The target is Immunity protein 27 of a polymorphic toxin system from Flavobacterium: MKFNIELKSDENLLIGSWKMDGGKVVVDEVCERIEKLKDNYLKKVTVDKSGWEILYQDPKDKRYWLLFYSNSEYHGGSAPTLKMITQTEVTEKFGLLK

The starting nanobody, numbered sequentially along its chain, is: QVQLVESGGGLVQAGGSLTLSCVASGRTSSIISMGWFRQAPGKEREFVAAIMWSGDSTNYADSVKGRFTISRDDAKNTVYLQMNSLKPEETAVYYCAASRYPFSPGGIELVNYWGQGTQVTVSS

Here is the predicted structure of the unmutated complex.
Amino acid sequence: MKFNIELKSDENLLIGSWKMDGGKVVVDEVCERIEKLKDNYLKKVTVDKSGWEILYQDPKDKRYWLLFYSNSEYHGGSAPTLKMITQTEVTEKFGLLK
Amino acid sequence: QVQLVESGGGLVQAGGSLTLSCVASGRTSSIISMGWFRQAPGKEREFVAAIMWSGDSTNYADSVKGRFTISRDDAKNTVYLQMNSLKPEETAVYYCAASRYPFSPGGIELVNYWGQGTQVTVSS
């Protein structure tokens, strides 16, 4: 199995999940891909006041990606979701950039 | 590769206060949250408090709410746990923890990095 370390032009949503393996909570392959993308490919732009929503930008096609976590209080925290968002949504959530 | 180094543990009288520190080093950009767990002799390691690495959101175990405060100094990559009104049952080894995911009560399985621990002893 190989990790895709870039985002395809037709991708707009990656939903990570927790799974049980032998009685342990483990991350799924989407969580692992999100980690690789945020650590090695995407450029961090800003974060909201709470720290629960983080804005990234794809350095190649300049699309914006929102990293957020749902259901923060259960089973060791929420699984990550990485969602492409528009410039209008960036402005609504984070205000004017630069 | 993140390293966590705790300090500030020691002996304190019941009702007293103590501040723990945890310095993070290495690839800290991968961290989403940091926090504290504790383990009393013969008991399971339990969640105490967490803070988002880049934001203001905090979370506490019910048993410490109102007495403990977690905070962060971004310039020093350091997280603090201010413990007030300490009780003898809070005698434990306190562990700094960091995760690539948000912490919550019972979330020990998603901890990616642990410190070596610092002993807190609360005398009656």

Every structure here, and every gain, loss or tie in binding, is computed rather than measured.

## Design 1: S29→N and P102→V

With S29→N and P102→V, the predicted interaction with the target is greatly weakened. In CDR1, N29 loses serine's faint contact with target K38. In CDR3, V102 still lies against target W52 and Y69, but may shape the loop differently from the rigid proline. Binder Y101 also leaves target W18, and binder R27 loses its hydrogen bond to the target's D39 backbone. The starting design remains the parent, the best so far.

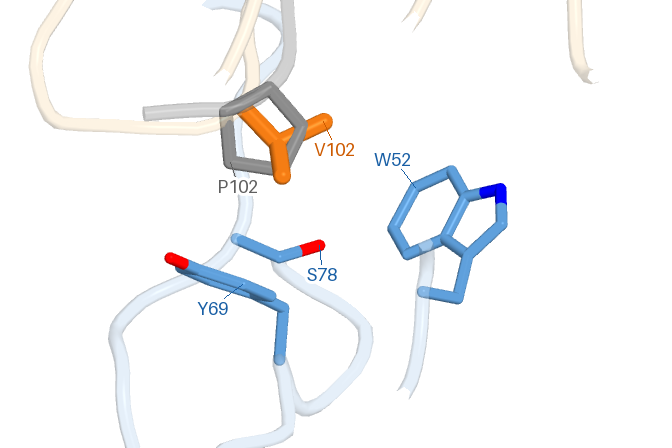
P102→V beside target W52, Y69 and S78, with the old side chain gray, the new one orange and target residues blue. These views use one predicted model apiece and draw its polar contacts as dashes; some don't hold up in repeat predictions, and the text doesn't count them.

## Design 2: S57→I and G107→M

S57→I with G107→M is likely to be very detrimental to binding relative to the parent, and no reliable complex emerges. In CDR2, S57 pairs its backbone with target S50 and hydrogen-bonds to target W52, whereas G107 in CDR3 has no steady partner. Isoleucine is larger and lacks a hydroxyl, a plausible cause, though the methionine may contribute.

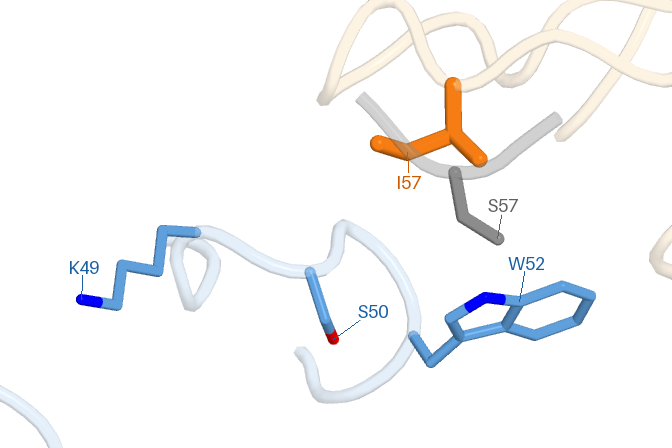
S57→I near target K49, S50 and W52.

## Design 3: M34→V and E109→M

For M34→V with E109→M, predicted affinity is higher than the parent's. Position 34 in CDR1 has no steady target contact before or after, and M109 in CDR3 gives up glutamate's contact with target V25. The gain appears next door, where binder I108 settles against target W18, V25 and G76. This suggests an indirect effect through loop shape, from either swap or both. This design becomes the parent.

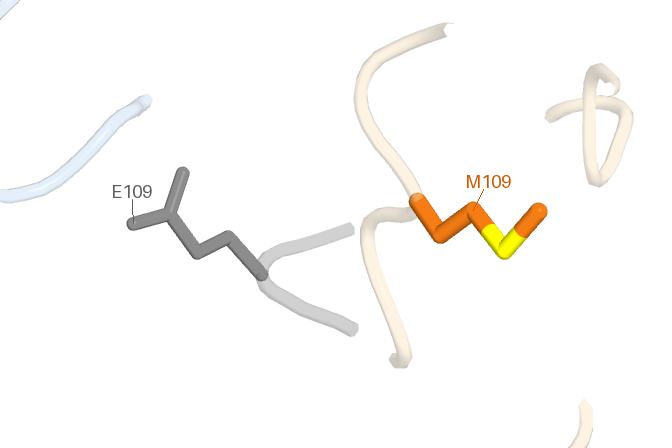
E109→M, with the old binder laid onto the new pose and no target residue near enough to draw.

## Design 4: S104→G and I108→R

In the variant with S104→G and I108→R, the modelled interaction is much weaker. Glycine removes the hydrogen bond from binder S104 to target S78. R108 only grazes target H75 to G77, losing isoleucine's nonpolar contacts and its backbone pairing with G76. CDR1 and CDR2 lose contacts too, so the whole nanobody may sit less snugly.

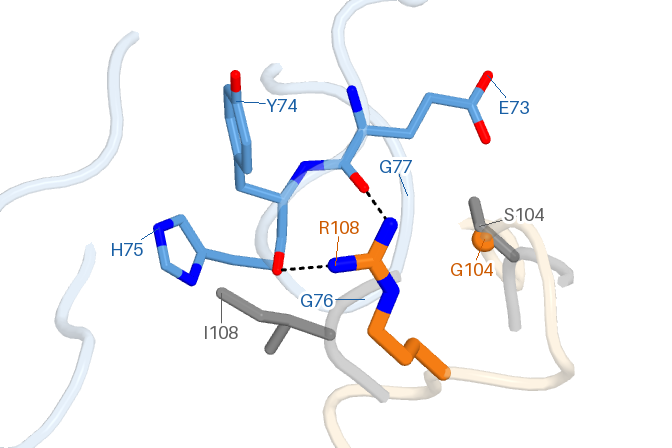
I108→R and S104→G near target E73 to G77, with the old binder laid onto the new pose.

## Design 5: M52→G, S57→Y and S104→P

Together, M52→G, S57→Y and S104→P are likely to harm binding severely. Binder M52 covers target G51 and W52, which glycine has no side chain to do. Y57 leans on target W52 but loses serine's hydrogen bonds, and P104 cannot keep the bond to target S78. Binder S54 also lets go of target K44 and V47, so much of CDR2's hold is gone.

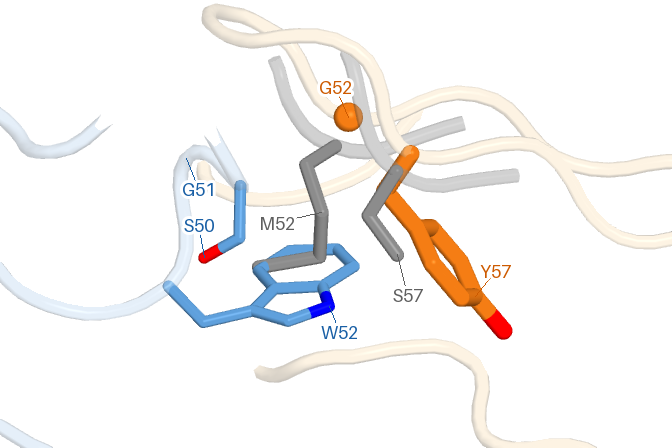
S57→Y and M52→G beside target S50, G51 and W52.

## Design 6: S57→D and P102→R

With S57→D and P102→R, expected affinity is far lower, and the nanobody cannot be placed with confidence. Both original residues touch target W52, and P102 also meets target Y69 and S78. Putting charges against this largely aromatic surface probably costs more in lost hydration than it returns.

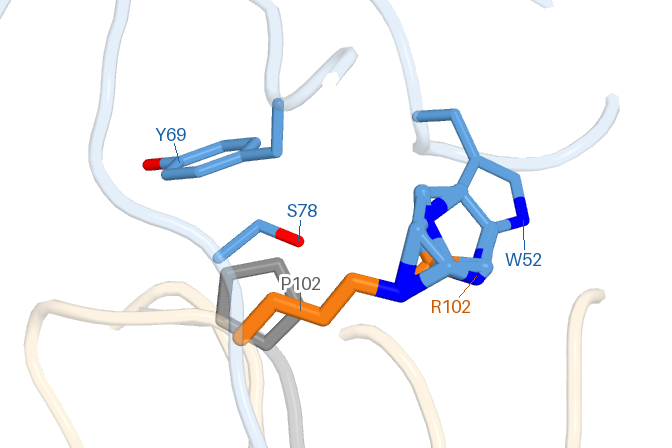
P102→R near target W52, Y69 and S78.

## Design 7: S30→T and G106→D

With S30→T and G106→D, the predicted interaction is strengthened. T30 in CDR1 keeps the backbone hydrogen bond to target K38 and adds contact with target D39, plausibly through its extra methyl group. D106 in CDR3 just brushes target G76, where glycine had no steady partner. The improvement comes even though binder R100 leaves target E35 and binder I108 leaves target G76. Both swaps pass into the new parent.

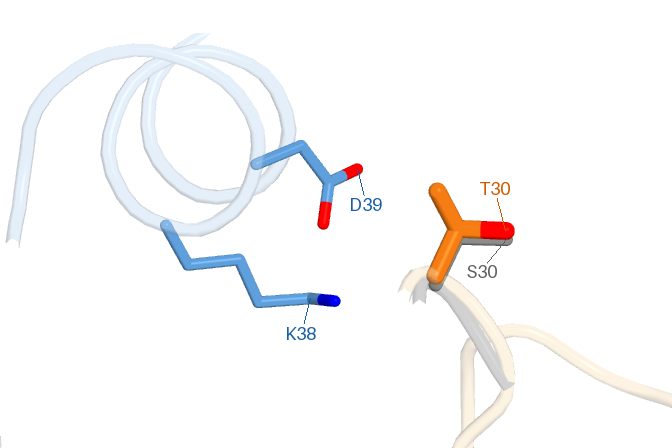
S30→T beside target K38 and D39.

## Design 8: S54→H and G107→Y

The pair S54→H and G107→Y is likely to be detrimental to binding. H54 in CDR2 keeps serine's hydrogen bond to target K44 and its contact with V47, and also reaches target I54. Y107 loses glycine's light touch on target H75 to G77. Binder F103 gains target W52, but binder Y101 and I108 lose their packing against target E35 and W18, respectively. Those CDR3 losses may outweigh the gains.

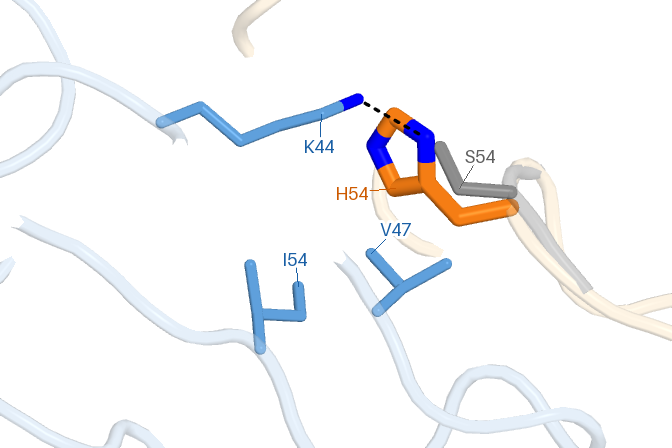
S54→H among target K44, V47 and I54.

## Design 9: T28→I and M109→D

For T28→I with M109→D, computed affinity is similar to the parent's. Position 28 in CDR1 stays clear of the target. Unlike methionine, D109 rests against target K24 and V25 and hydrogen-bonds to the V25 backbone. Binder D106 gains target H75, but binder I108 loses target W18, so the changes may cancel. Neither swap is kept.

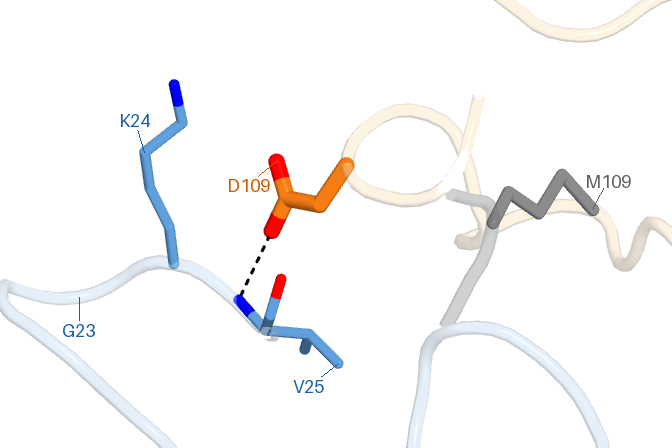
M109→D near target G23, K24 and V25, with the old binder laid onto the new pose.

## Design 10: S54→I, D56→G and M109→E

In the variant with S54→I, D56→G and M109→E, the predicted interaction is drastically weakened, leaving no trustworthy pose. Isoleucine cannot supply a side-chain hydrogen bond to target K44, and glycine removes D56's salt bridge with target K49. Losing CDR2's polar partners for these lysines is a likelier cause than E109, which the starting design accommodates.

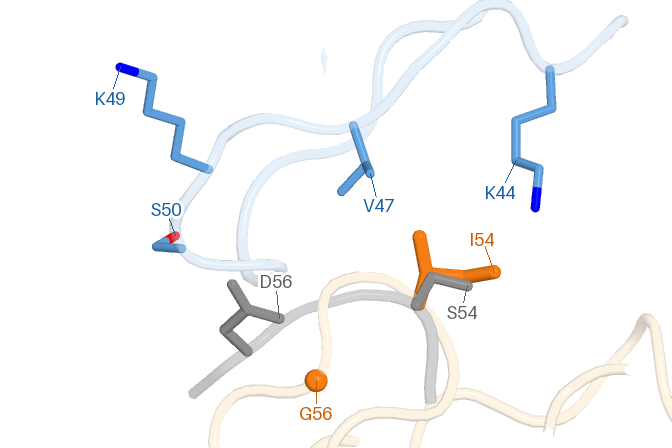
S54→I and D56→G near target K44, V47, K49 and S50.

## Design 11: G107→Y, I108→R and M109→D

Combining G107→Y, I108→R and M109→D is likely to benefit binding. D109 again meets target K24 and hydrogen-bonds to the V25 backbone. Neither Y107 nor R108 holds the target steadily, so isoleucine's contacts with target W18 and V25 go, and binder I32 leaves target Y69. In return, binder R100, F103 and D106 gain contact with target E35, W52 and V25, respectively.

Each swap has already appeared in a design that fails to improve, so their value seems to depend on context, perhaps through a jointly reshaped CDR3. This design becomes the parent.

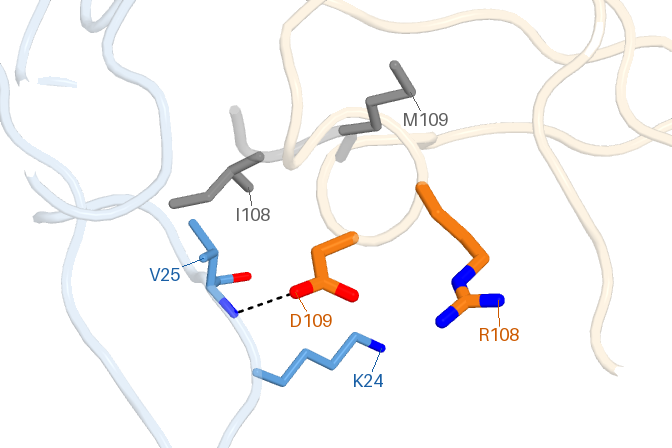
M109→D and I108→R near target K24 and V25, with the old binder laid onto the new pose.

## Design 12: T30→S, D106→G and D109→E

With T30→S, D106→G and D109→E, predicted affinity is far below the parent's. S30 keeps the bond to target K38 but loses D39, and G106 leaves target V25. E109 still reaches target K24 but misses the V25 backbone, perhaps because it is one carbon too long. Binder F103 also leaves target W52, and new contacts from binder I32 and Y107 do not compensate.

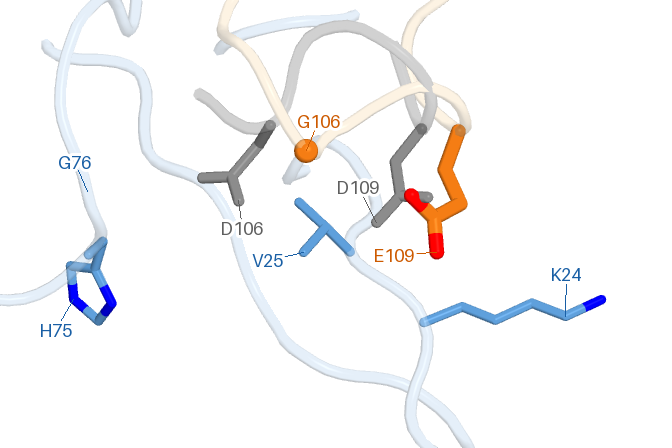
D109→E and D106→G near target K24, V25, H75 and G76.

## Design 13: Y101→K and D106→L

With Y101→K and D106→L, the modelled interaction is severely weakened, and no dependable pose is found. Binder Y101 in CDR3 nestles among target W18, V27, E35 and P80 and hydrogen-bonds to E35. Lysine could complement that glutamate but lacks a broad ring for the nonpolar neighbors. L106 also replaces the aspartate beside target V25, so the blame may be shared.

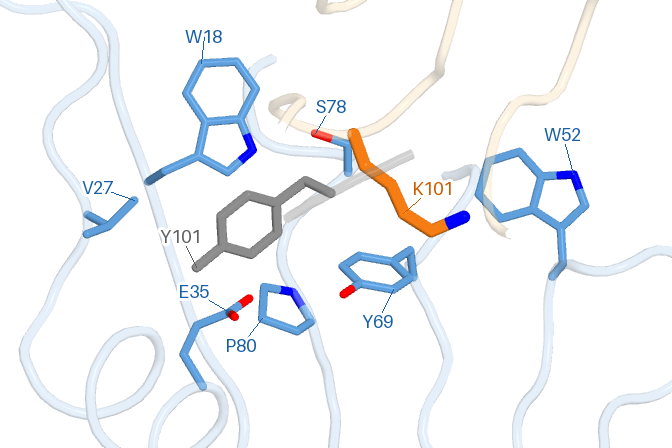
Y101→K near target W18, V27, E35 and P80.

## Design 14: S57→T and D106→I

S57→T with D106→I is likely to be strongly detrimental to binding. T57 preserves the hydrogen bonds to target S50 and W52, while I106 loses target V25 and binder F103 loses target W52. Yet binder R100 gains a salt bridge with target D39, and binder Y107 reaches target G76 and G77. The contacts do not readily explain so large a drop.

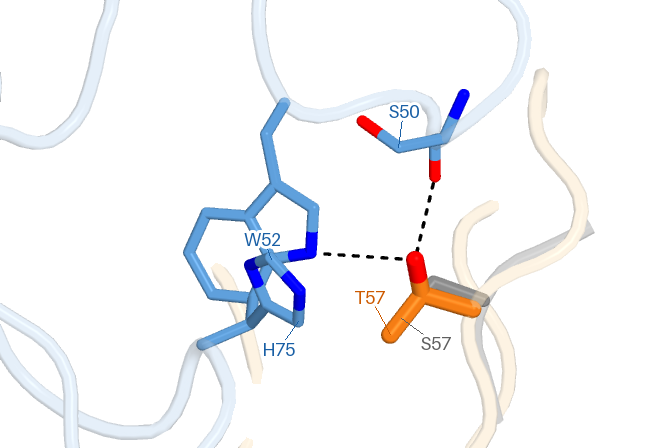
S57→T near target S50, W52 and H75.

## Design 15: T30→S, S104→G and D109→E

For T30→S, S104→G and D109→E, expected affinity is much lower. S30 again loses target D39, G104 gives up a light touch on target G76 to S78, and E109 merely skims target G23 to V25 without the hydrogen bond. Binder D106 and F103 lose their partners, and binder I32 trades target K38 for Y69. Glycine's flexibility may add to the loosening of CDR3.

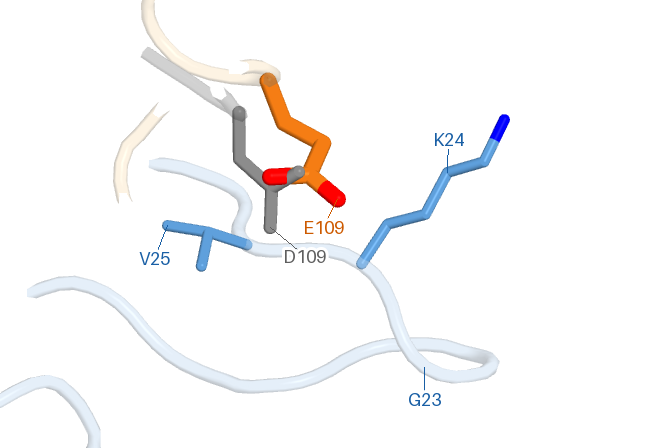
D109→E beside target G23, K24 and V25.

## Design 16: I32→K, M52→R and D106→G

In the variant with I32→K, M52→R and D106→G, the predicted interaction is far weaker, with no credible placement on the target. Binder I32 in CDR1 lies against target K38, so lysine there may be repelled. Arginine brings charge to methionine's nonpolar contact with target G51 and W52, and glycine removes the side chain beside target V25. Any of these could contribute.

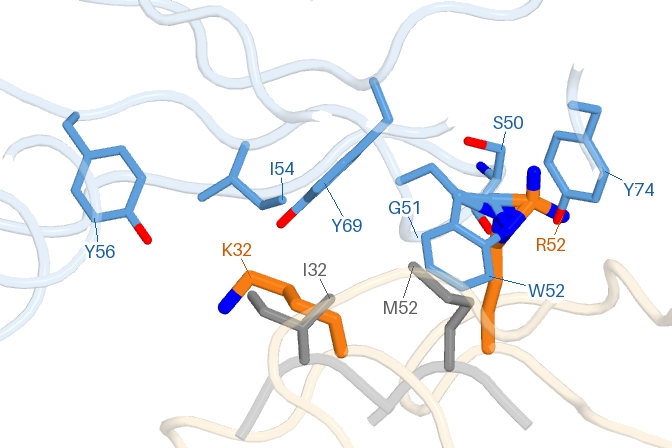
M52→R and I32→K near target G51, W52, I54 and Y69.

## Design 17: Y101→V and S104→N

Y101→V with S104→N is likely to damage binding badly, and the complex becomes too uncertain to interpret. Valine is nonpolar, but probably too short to span target W18, V27 and P80, and it has no hydroxyl for target E35. Binder S104 only brushes the target in the parent, making the lost tyrosine the stronger suspect.

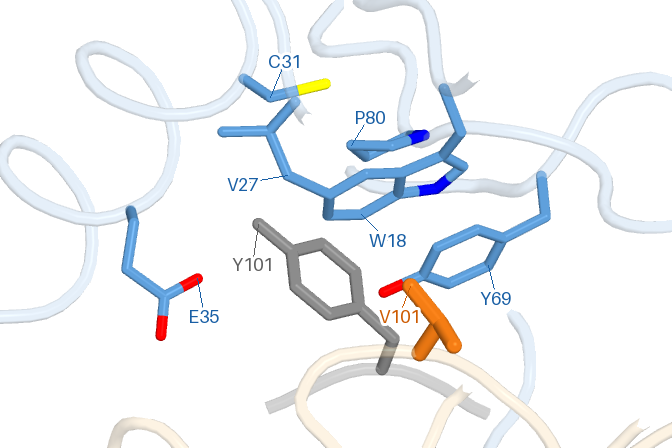
Y101→V near target W18, V27, E35 and P80.

## Design 18: R27→P and P102→D

With R27→P and P102→D, computed affinity is far lower, and no convincing pose remains. Proline cannot donate the hydrogen bonds that R27 makes to target N40 and the D39 backbone. Aspartate replaces a rigid, nonpolar ring with a charge against target W52 and Y69, probably a poor match.

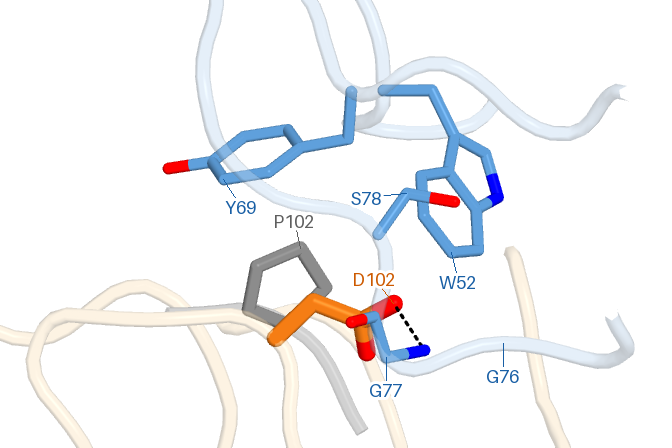
P102→D near target W52, Y69 and S78.

## What the predictions favor

Design 11 is the best overall, with much stronger predicted binding than the start and a confidently modelled interface. It carries S30→T, M34→V, G106→D, G107→Y, I108→R and E109→D.

Its sequence is: QVQLVESGGGLVQAGGSLTLSCVASGRTSTIISVGWFRQAPGKEREFVAAIMWSGDSTNYADSVKGRFTISRDDAKNTVYLQMNSLKPEETAVYYCAASRYPFSPDYRDLVNYWGQGTQVTVSS

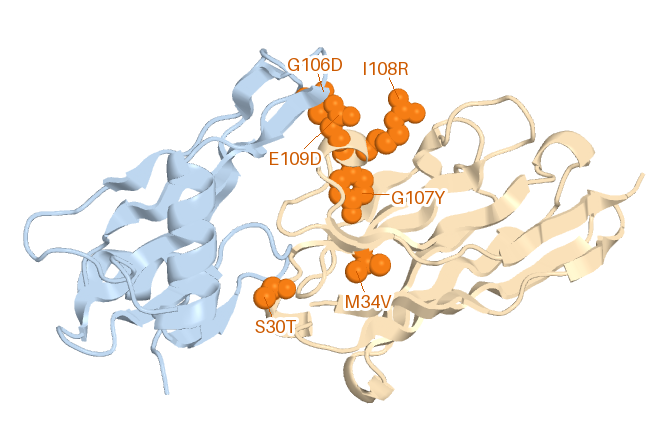
The final complex, with the target pale blue, the binder pale orange and side chains that differ from the start as orange spheres.

The predictions favor a nonpolar center contributed by the binder's Y101, P102, F103, L110 and M52. Position 101 appears to need a large ring with a hydroxyl, covering target W18, V27 and P80 while bonding to E35, which also forms a salt bridge with binder R100. Proline at 102 suits target W52 and Y69. Binder M52 and F103 flank that same tryptophan, and L110 covers target W18.

Around this center, they favor well-fitted polar groups. In CDR2, these are serine at 54 for target K44, aspartate at 56 for target K49 and serine at 57 for target S50 and W52. In CDR1, arginine at 27 and threonine at 30 engage target K38 to N40, with I32 alongside K38. In CDR3, short aspartates at 106 and 109 suit the target around K24 and V25, at least in the company of Y107 and R108.

They disfavor charges at binder positions 32, 52 and 102, loss of the ring at 101, replacement of the serines at 57 and 104, and lengthening D109 to glutamate in the final loop. Every design changes several residues at once, so each preference is an inference, and a CDR3 swap is best judged together with its neighbors.